# Lecture Notes: Designing a Helical Binder Against SulA

Target, cell division inhibitor SulA from Oceanospirillaceae (possibly one domain of it): MIQVRNHRGRSHLGLLPKTENNQIHQKTTSAKADFGKITEIVTSSGELNDIPLLMPLLAQLSHEDRWFAWISPPVNLPRSLLENAGIDLSKVILLYPDAQHSVLHLAKKALSAGTCHAVISWAEEISEHEIKNLEQSAQLGRSNGILIRRRHHH

Starting binder, a 90-residue minibinder: MSPAFTEEQEEEMPEALGRFSYLYYLYKIKGEASEEELRERISKALKRFERFIEDEEELEEARSFLKNEPSPIDLLFLLMSFFRRLKRRR

Co-folded model of the target and the binder:
């Protein structure tokens, strides 16, 4: 089984029809744009500990040349936990909403600013229309977004 | 741009932004820092780097923005934009 959806945009598509596979050198080269994507992670609790691969991913994303923005992360965010996981807090920008800045507003602003390569946001369910808007913001800022939301099933 | 910054200053800018955002978390979420301290630290950072803004209109806009007592979030974004412009200098 191959799960080659990742934030690096590396993918090997295996054997595709000749019209796409014979262009794989060009399409793979053309698909090197590793930005402008919004990935949604649905979790049962939203806590950092409930997503086993989240902490390694956060650590990896904190070692880029640009900033890594975190929007409305869980309030129980102990510094030692993050540092022990290998997260470079000097490259992380923590943003919390207020009366003038909603989670969605902050996400759009951080994604489009050009100063962040990645934005992770803890958010309630976001419509497909708003996800499309976030993708446009990520394209403008050459960044990628991760949305963490809690499953709302009974 | 001729290097308007020393290597030490360039290294300090990324850390300064991270430290200010963490201080904002301490202020907003933990209640362990004052808004006045946050504003003072951001203003000092802006003053330290404002001399590398050669466009007088940009400089005056930044000073006017600070006089309007912006929120800590707005200050963080201003500092982020300042860092971006310095990285884009030729």

Nothing here has been measured in a laboratory: the structures are computed, and each effect is called from how a structure prediction model rates the interface.

## Arginine in place of Tyr24

This single mutation puts arginine in place of Tyr24 on the binder's helix 1. The variant scores far below the parent sequence, which stays unchanged.

In the parent sequence, Tyr24 sits at the edge of the interface, only lightly touching the target's Leu94, Tyr96 and Asp98. With arginine there, the model no longer places the binder with confidence, so no new contacts can be read. Arginine's positive charge might even have suited the negative Asp98, so these contacts do not explain so large a loss.

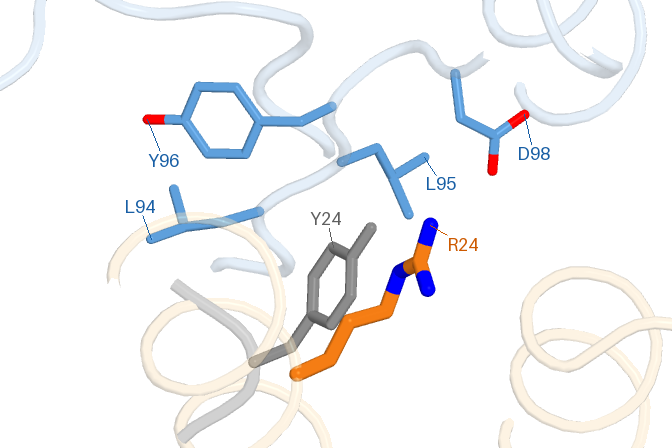
Arginine (orange) in place of the binder's Tyr24 (gray), with the target's Leu94, Leu95, Tyr96 and Asp98 in blue. Dashes in these pictures mark polar contacts in a single prediction; the text goes by what most predictions agree on, which may be fewer bonds.

## Isoleucine in place of Leu17, glutamate in place of Tyr25, valine in place of Ile73, glutamate in place of Asp74

This variant carries two mutations on helix 1 (isoleucine for Leu17, glutamate for Tyr25) and two on helix 4 (valine for Ile73, glutamate for Asp74). Together they are predicted to diminish binding strongly, and the parent sequence is kept.

Before the change, Leu17 packs against the target's Trp67 and Ile93, while Tyr25 lies over Leu77, Leu94 and Tyr96. On helix 4, Ile73 packs against His101 and Leu106, and Asp74 hydrogen-bonds to His101. The variant has no reliable predicted pose. One likely contributor is Glu25, which puts a negative charge where an aromatic ring met largely nonpolar side chains, but the four mutations cannot be separated.

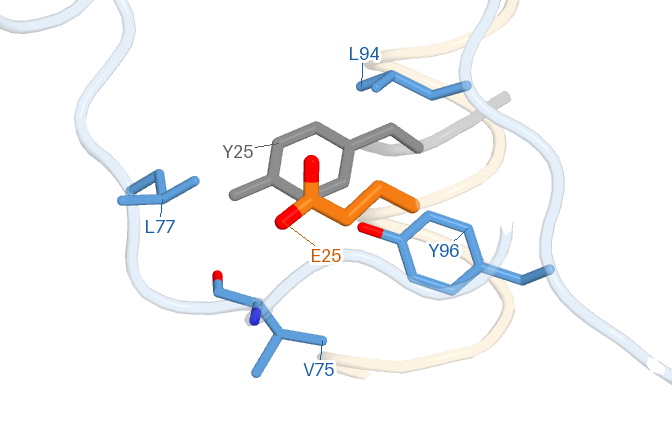
Glutamate in place of the binder's Tyr25, shown with the target's Val75, Leu77, Leu94 and Tyr96.

## Leucine in place of Glu15, leucine in place of Gly18, aspartate in place of Ser21, glutamine in place of Tyr25

All four mutations lie on helix 1: leucine for Glu15, leucine for Gly18, aspartate for Ser21 and glutamine for Tyr25. The variant underperforms the parent sequence by a wide margin in silico, so the parent sequence carries on.

Glu15 and Gly18 make only slight contacts, with Ser90 and with the stretch from Leu89 to Ile93. Ser21 does more: it packs on Ile93 and hydrogen-bonds to the backbone of Leu94. Tyr25 again supplies the contacts with Leu77, Leu94 and Tyr96. The model offers no dependable placement for the variant. Glutamine lacks tyrosine's aromatic ring, which may weaken that packing, though the loss belongs to the group.

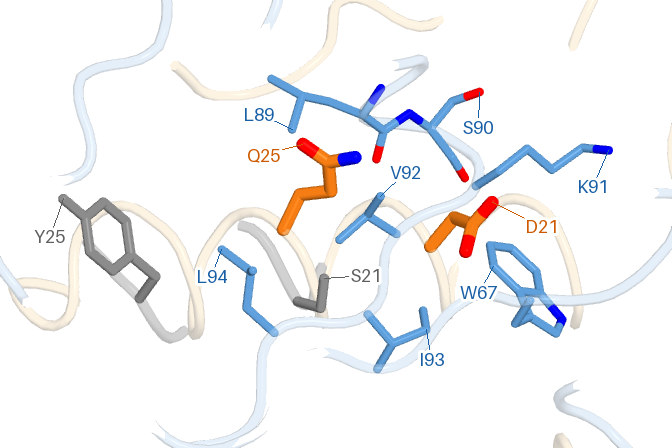
Glutamine in place of Tyr25 and aspartate in place of Ser21, laid onto the parent sequence's pose, with the target's Trp67, Leu89, Ser90, Lys91, Val92, Ile93 and Leu94.

## Arginine in place of Met13, tryptophan in place of Leu17, methionine in place of Ile29, glutamine in place of Phe77

Here helix 1 receives arginine for Met13, tryptophan for Leu17 and methionine for Ile29, while helix 4 receives glutamine for Phe77. The combination is computed to be highly unfavorable, and the parent sequence remains in place.

Met13 has no steady contact with the target. Leu17 packs on Trp67 and Ile93, and Ile29 on Val75 and Tyr96. Phe77 packs on Leu95, Lys109 and Ala110. No confident arrangement replaces these contacts. Exchanging the greasy ring of Phe77 for a polar side chain plausibly contributes, but this variant alone cannot show it.

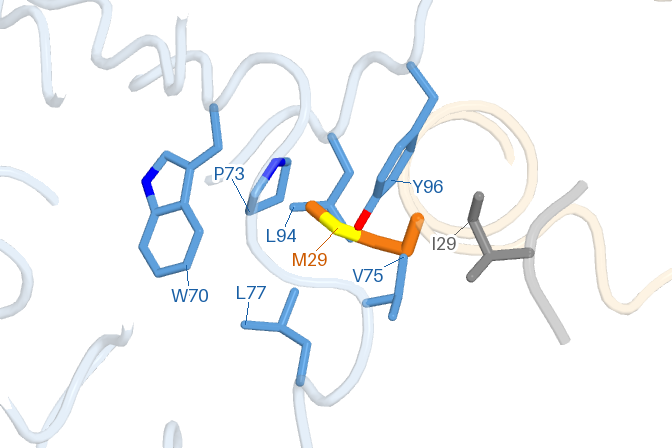
Methionine in place of the binder's Ile29, laid onto the parent sequence's pose, with the target's Trp70, Pro73, Val75, Leu77, Leu94 and Tyr96.

## Aspartate in place of Phe77

The only mutation is aspartate in place of Phe77, on helix 4. The variant scores below the parent sequence, a plain loss, and is not carried forward.

Phe77 rests on the target's Leu95, Lys109 and Ala110. Aspartate is smaller and negatively charged, and the model becomes unsure where the binder sits. The charge might attract Lys109, but the likely cost is the nonpolar packing that the ring provides. Because nothing else changes, the predicted loss can be assigned to this position.

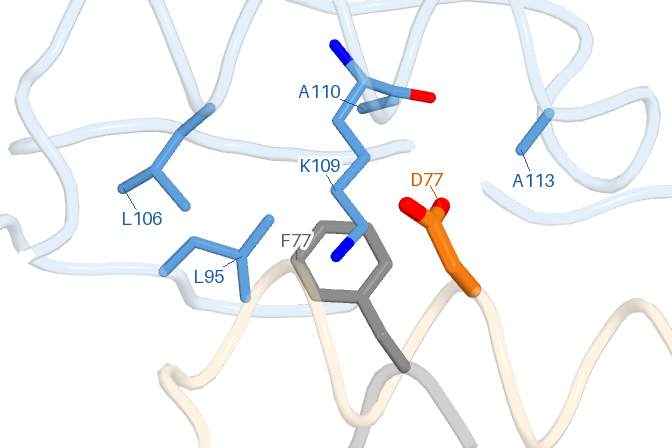
Aspartate in place of the binder's Phe77, laid onto the parent sequence's pose, with the target's Leu95, Leu106, Lys109, Ala110 and Ala113.

## Arginine in place of Pro14

This mutation places arginine where Pro14 stood, on helix 1. It is predicted to boost binding by a large margin, and the variant becomes the new parent sequence.

Pro14 packs only on the target's Trp67. Arg14 keeps that contact, adds packing on Asp65 and Lys91, and hydrogen-bonds to the backbone of Glu64 and Arg66. Elsewhere, the binder's Glu11 forms a salt bridge with Lys91, Tyr25 hydrogen-bonds to the backbone of Leu77, and Leu76 reaches Ile93, while Leu17 lets go of Ile93. The gain probably reflects arginine's long, polar side chain, which can form hydrogen bonds that proline's cannot. It comes despite one awkward feature: Arg14 lies close to Lys91, which is also positive.

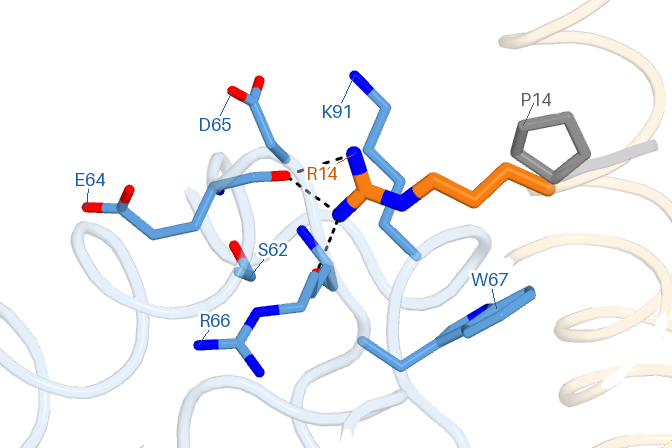
Arginine in place of the binder's Pro14, with the target's Ser62, Glu64, Asp65, Arg66, Trp67 and Lys91.

## Glutamate in place of Phe77

The new parent sequence takes one mutation, glutamate in place of Phe77 on helix 4. This variant falls far below it in the predictions and is set aside.

The ring of Phe77 still packs on Leu95, Lys109 and Ala110 before the change. Glutamate is longer than aspartate but carries the same negative charge, and again no trustworthy pose emerges. The inference is the same as for aspartate: a charged side chain does not replace nonpolar packing here, even with Lys109 nearby.

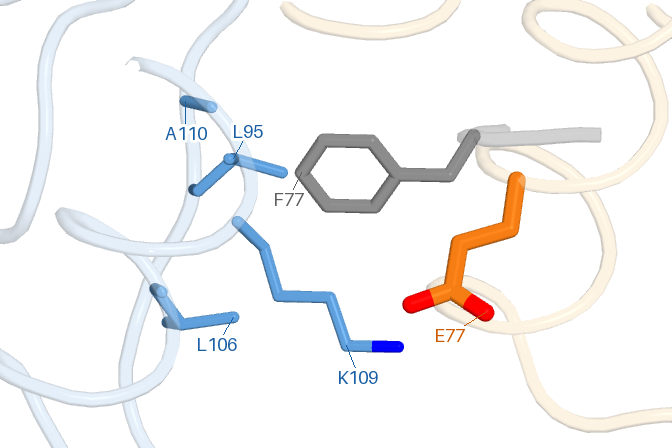
Glutamate in place of the binder's Phe77, with the target's Leu95, Leu106, Lys109 and Ala110.

## Isoleucine in place of Leu17, glycine in place of Ile42, isoleucine in place of Leu76, glutamine in place of Arg89

Four mutations arrive together: isoleucine for Leu17 on helix 1, glycine for Ile42 on helix 2, and isoleucine for Leu76 and glutamine for Arg89 on helix 4. The variant outperforms the parent sequence in silico, a plain gain, and takes its place.

Position 17 still packs on Trp67, and position 76 shifts from Ile93 to Leu95. Positions 42 and 89 have no steady target contact before or after. The binder's unchanged Lys28 now packs on Tyr96 and Asp98 and hydrogen-bonds to the backbone of Pro97. In exchange, Glu11 loses its salt bridge with Lys91, and Arg14 loses both backbone hydrogen bonds. Lys28's new contacts may outweigh those losses, but no single mutation can claim the gain.

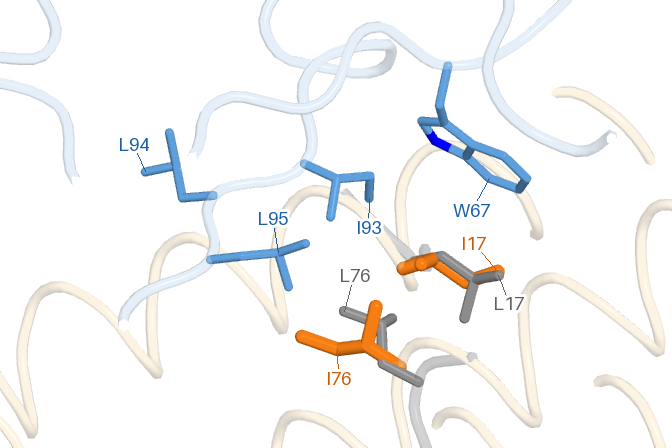
Isoleucine in place of Leu76 and of Leu17 on the binder, with the target's Trp67, Ile93, Leu94 and Leu95.

## Tryptophan in place of Tyr24, methionine in place of Tyr25, valine in place of Ile29, leucine in place of Arg84

Helix 1 takes tryptophan for Tyr24, methionine for Tyr25 and valine for Ile29; helix 4 takes leucine for Arg84. The variant is computed to be unfavorable, and the parent sequence holds.

Trp24 packs on Asp98, and Val29 keeps the contacts with Val75 and Tyr96. Met25, however, retains only Tyr96: packing on Leu77 and Leu94 disappears, as do hydrogen bonds to the backbone of Val75 and Leu77. Leu84 now packs on Arg66, whereas Arg84 packed on Gly114 and Thr115 and hydrogen-bonded to the backbone of Ala113. A reasonable inference is that methionine and leucine, which lack such polar groups, cannot replace the lost hydrogen bonds. Small packing gains by Ile76 and Phe77 do not rescue the prediction.

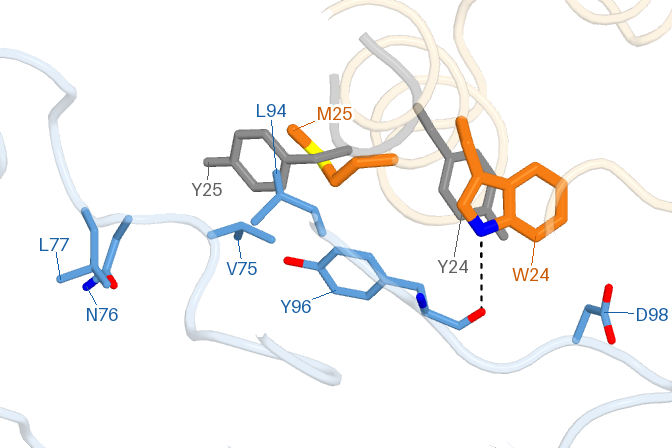
Methionine in place of Tyr25 and tryptophan in place of Tyr24 on the binder, with the target's Val75, Asn76, Leu77, Leu94, Tyr96 and Asp98.

## Phenylalanine in place of Gly18, phenylalanine in place of Ser21, alanine in place of Ile73, serine in place of Arg84

This variant puts phenylalanine at both Gly18 and Ser21 on helix 1, with alanine for Ile73 and serine for Arg84 on helix 4. It is predicted to diminish binding greatly, so the parent sequence does not change.

Gly18 only grazes Val92 and Ile93. Ser21 packs on Ile93 and Leu94 and hydrogen-bonds to the backbone of Leu94. Ile73 packs on His101 and Leu106, and Arg84 serves the Ala113 to Thr115 loop. The binder's placement becomes uncertain once all four change. Phenylalanine's side chain cannot make Ser21's hydrogen bond, one possible factor among several.

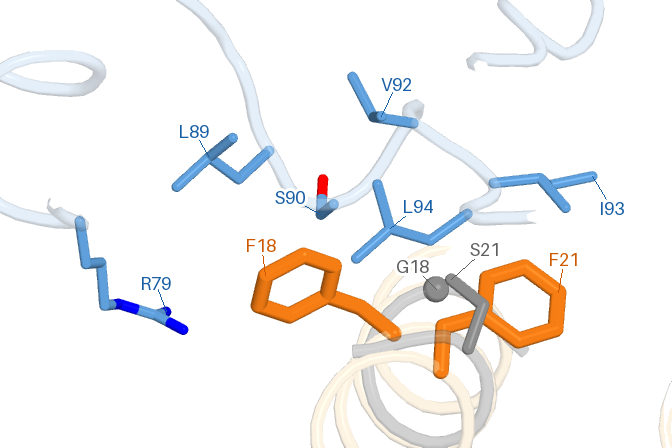
Phenylalanine in place of Ser21 and of Gly18 on the binder, with the target's Arg79, Leu89, Ser90, Val92, Ile93 and Leu94.

## Histidine in place of Tyr25, phenylalanine in place of Ile73, leucine in place of Ile76, threonine in place of Arg84

Histidine replaces Tyr25 on helix 1, while helix 4 receives phenylalanine for Ile73, leucine for Ile76 and threonine for Arg84. The variant scores far below the parent sequence and is dropped.

Some contacts grow: Phe73 adds Leu95 and Lys109 to its neighbors, and Leu76 touches both Ile93 and Leu95. Others shrink. His25 gives up Leu77 and the backbone hydrogen bonds to Val75 and Leu77, gaining one hydrogen bond to Tyr96. Thr84 keeps Thr115 but loses Gly114 and the hydrogen bond to Ala113's backbone. Threonine is much shorter than arginine, which may explain that last loss; the whole drop remains a joint effect.

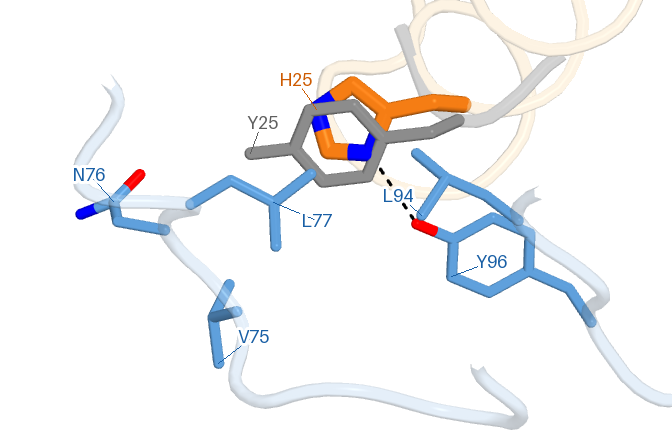
Histidine in place of the binder's Tyr25, with the target's Val75, Asn76, Leu77, Leu94 and Tyr96.

## Glutamine in place of Tyr22, alanine in place of Ile29, aspartate in place of Ser71, phenylalanine in place of Ile76

Glutamine replaces Tyr22 and alanine replaces Ile29 on helix 1; aspartate replaces Ser71 in a loop, and phenylalanine replaces Ile76 on helix 4. This set underperforms heavily in silico, leaving the parent sequence as it was.

Gln22 loses Tyr22's packing on Leu94, and Ala29 only brushes Val75 and Tyr96. Asp71 packs on His101 but sits near Asp98, another negative charge. Phe76 reaches Ile93 as well as Leu95, and new salt bridges link the binder's Lys28 to Asp98 and its Asp74 to Lys109. Those gains evidently do not compensate. Alanine's small size probably accounts for the thinner packing at position 29, though not necessarily for the overall result.

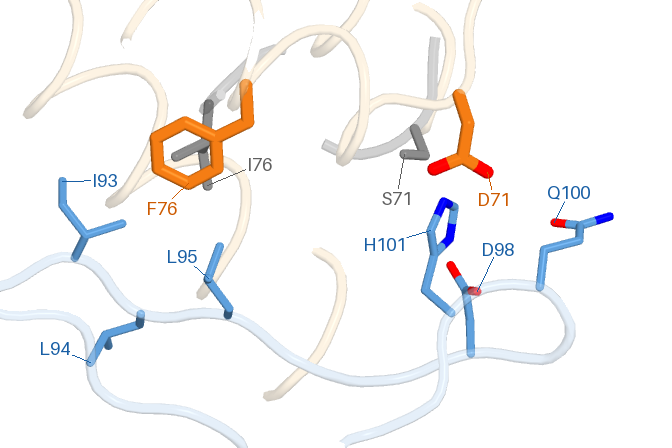
Phenylalanine in place of Ile76 and aspartate in place of Ser71 on the binder, with the target's Ile93, Leu94, Leu95, Asp98, Gln100 and His101.

## Glutamine in place of Glu15, threonine in place of Ser21, phenylalanine in place of Tyr22, leucine in place of Ile73

The mutations are glutamine for Glu15, threonine for Ser21 and phenylalanine for Tyr22 on helix 1, plus leucine for Ile73 on helix 4. The variant scores below the parent sequence, a plain loss, and goes no further.

Most direct contacts survive or increase. Gln15 packs on Ser90, Thr21 preserves all of Ser21's contacts, Phe22 adds Arg79, and Leu73 adds Leu95. Losses appear elsewhere: Lys28 leaves Asp98, Phe77 leaves Ala110, and Met80 leaves Ile93. The contacts do not clearly explain the outcome.

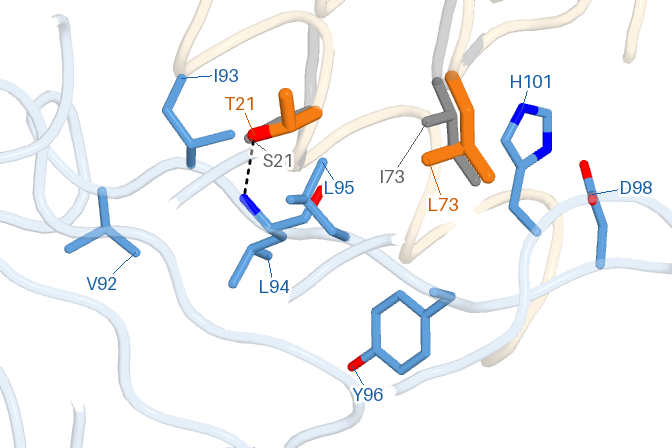
Leucine in place of Ile73 and threonine in place of Ser21 on the binder, with the target's Val92, Ile93, Leu94, Leu95, Tyr96, Asp98 and His101.

## Asparagine in place of Ile73

A single mutation introduces asparagine in place of Ile73 on helix 4. It is computed to be favorable, a plain improvement, and the variant becomes the parent sequence.

Asn73 keeps the packing on His101 and Leu106 and adds hydrogen bonds to Asp98 and to the backbone of Tyr96. The binder's Tyr24 also begins to pack on Tyr96, while Lys28 loses its packing on Asp98. The likely reason for the gain is polarity: asparagine can hydrogen-bond here, whereas isoleucine's side chain cannot.

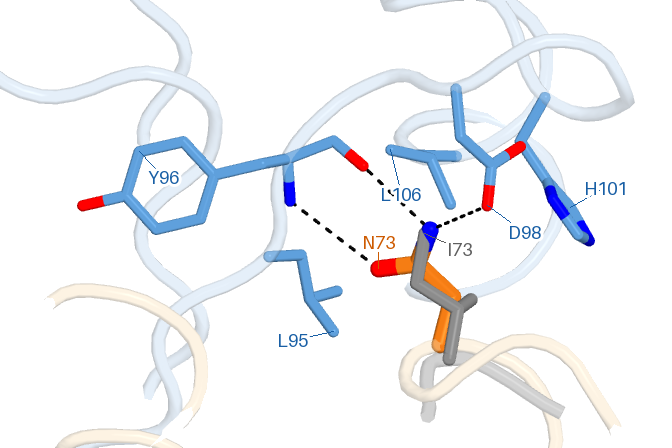
Asparagine in place of the binder's Ile73, with the target's Leu95, Tyr96, Asp98, His101 and Leu106.

## Glutamine in place of Ser71, histidine in place of Asn73, leucine in place of Met80, leucine in place of Ser81

Glutamine replaces Ser71 in the loop before helix 4; on that helix, histidine replaces Asn73, leucine replaces Met80 and leucine replaces Ser81. The variant is predicted to bind far less well than the parent sequence, which is retained.

His73 keeps the hydrogen bond to Tyr96's backbone and packs on Leu95 and Leu106, but loses the hydrogen bond to Asp98 and the packing on His101. Gln71 barely meets Asp98, where Ser71 had hydrogen-bonded. Leu80 reproduces Met80's contacts, and position 81 stays peripheral. Asp74 also loses its hydrogen bond to His101. The weakened polar contacts around Asp98 may matter most, but the variant does not isolate them.

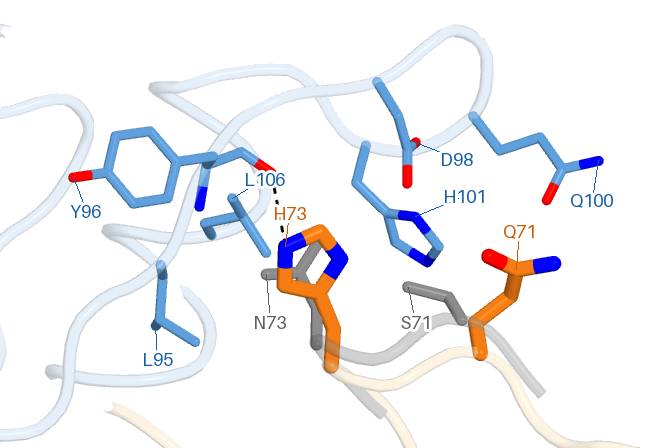
Histidine in place of Asn73 and glutamine in place of Ser71 on the binder, with the target's Leu95, Tyr96, Asp98, Gln100, His101 and Leu106.

## The best design

The overall best is the parent sequence with asparagine at position 73. It also carries Arg14, Ile17, Gly42, Ile76 and Gln89, and it scores far above the starting binder in the predictions.

Final binder: MSPAFTEEQEEEMREAIGRFSYLYYLYKIKGEASEEELRERGSKALKRFERFIEDEEELEEARSFLKNEPSPNDLIFLLMSFFRRLKRQR

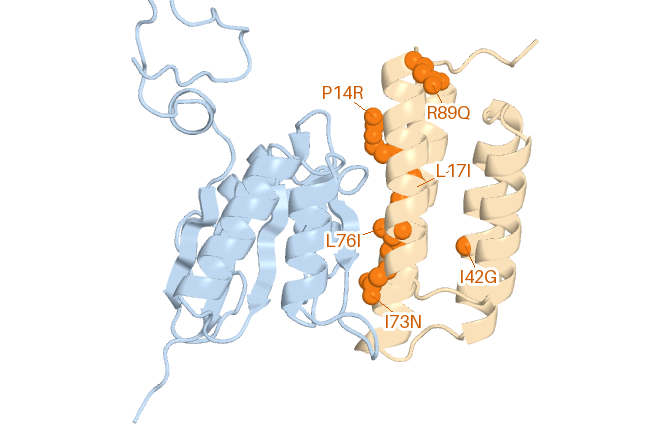
The whole final complex, with the target in pale blue, the binder in pale orange and the side chains that differ from the start as orange spheres.

## What this target wants from a binder

The predictions favor two helices that combine nonpolar packing with well-placed polar groups. At the nonpolar center, position 77 favors phenylalanine against Leu95, Lys109 and Ala110. Aspartate and glutamate each fail there alone, so acids are best avoided; glutamine also appears in a losing group.

Position 73 favors asparagine, which reaches Asp98 and the backbone of Tyr96 while still packing on His101 and Leu106. Position 14 favors arginine over proline near Trp67 and Lys91. Its early backbone hydrogen bonds are absent from the final model, so its packing is the steadier feature.

Tyr25 is worth keeping: it combines ring packing with hydrogen bonds to the backbone of Val75 and Leu77, and all four replacements occur in losing groups. Arg84 deserves similar caution, since leucine, serine and threonine all appear in losing groups. Neither position was tested alone. At position 24, arginine alone is unfavorable, so tyrosine is the safer choice.

Ser21, with its hydrogen bond to Leu94's backbone, and Ile29, packed on Val75 and Tyr96, also look worth preserving, though only grouped mutations speak to them. Isoleucine at position 17 appears in both a losing and a winning group, so its own effect is open. So are the separate effects of the changes at positions 42, 76 and 89.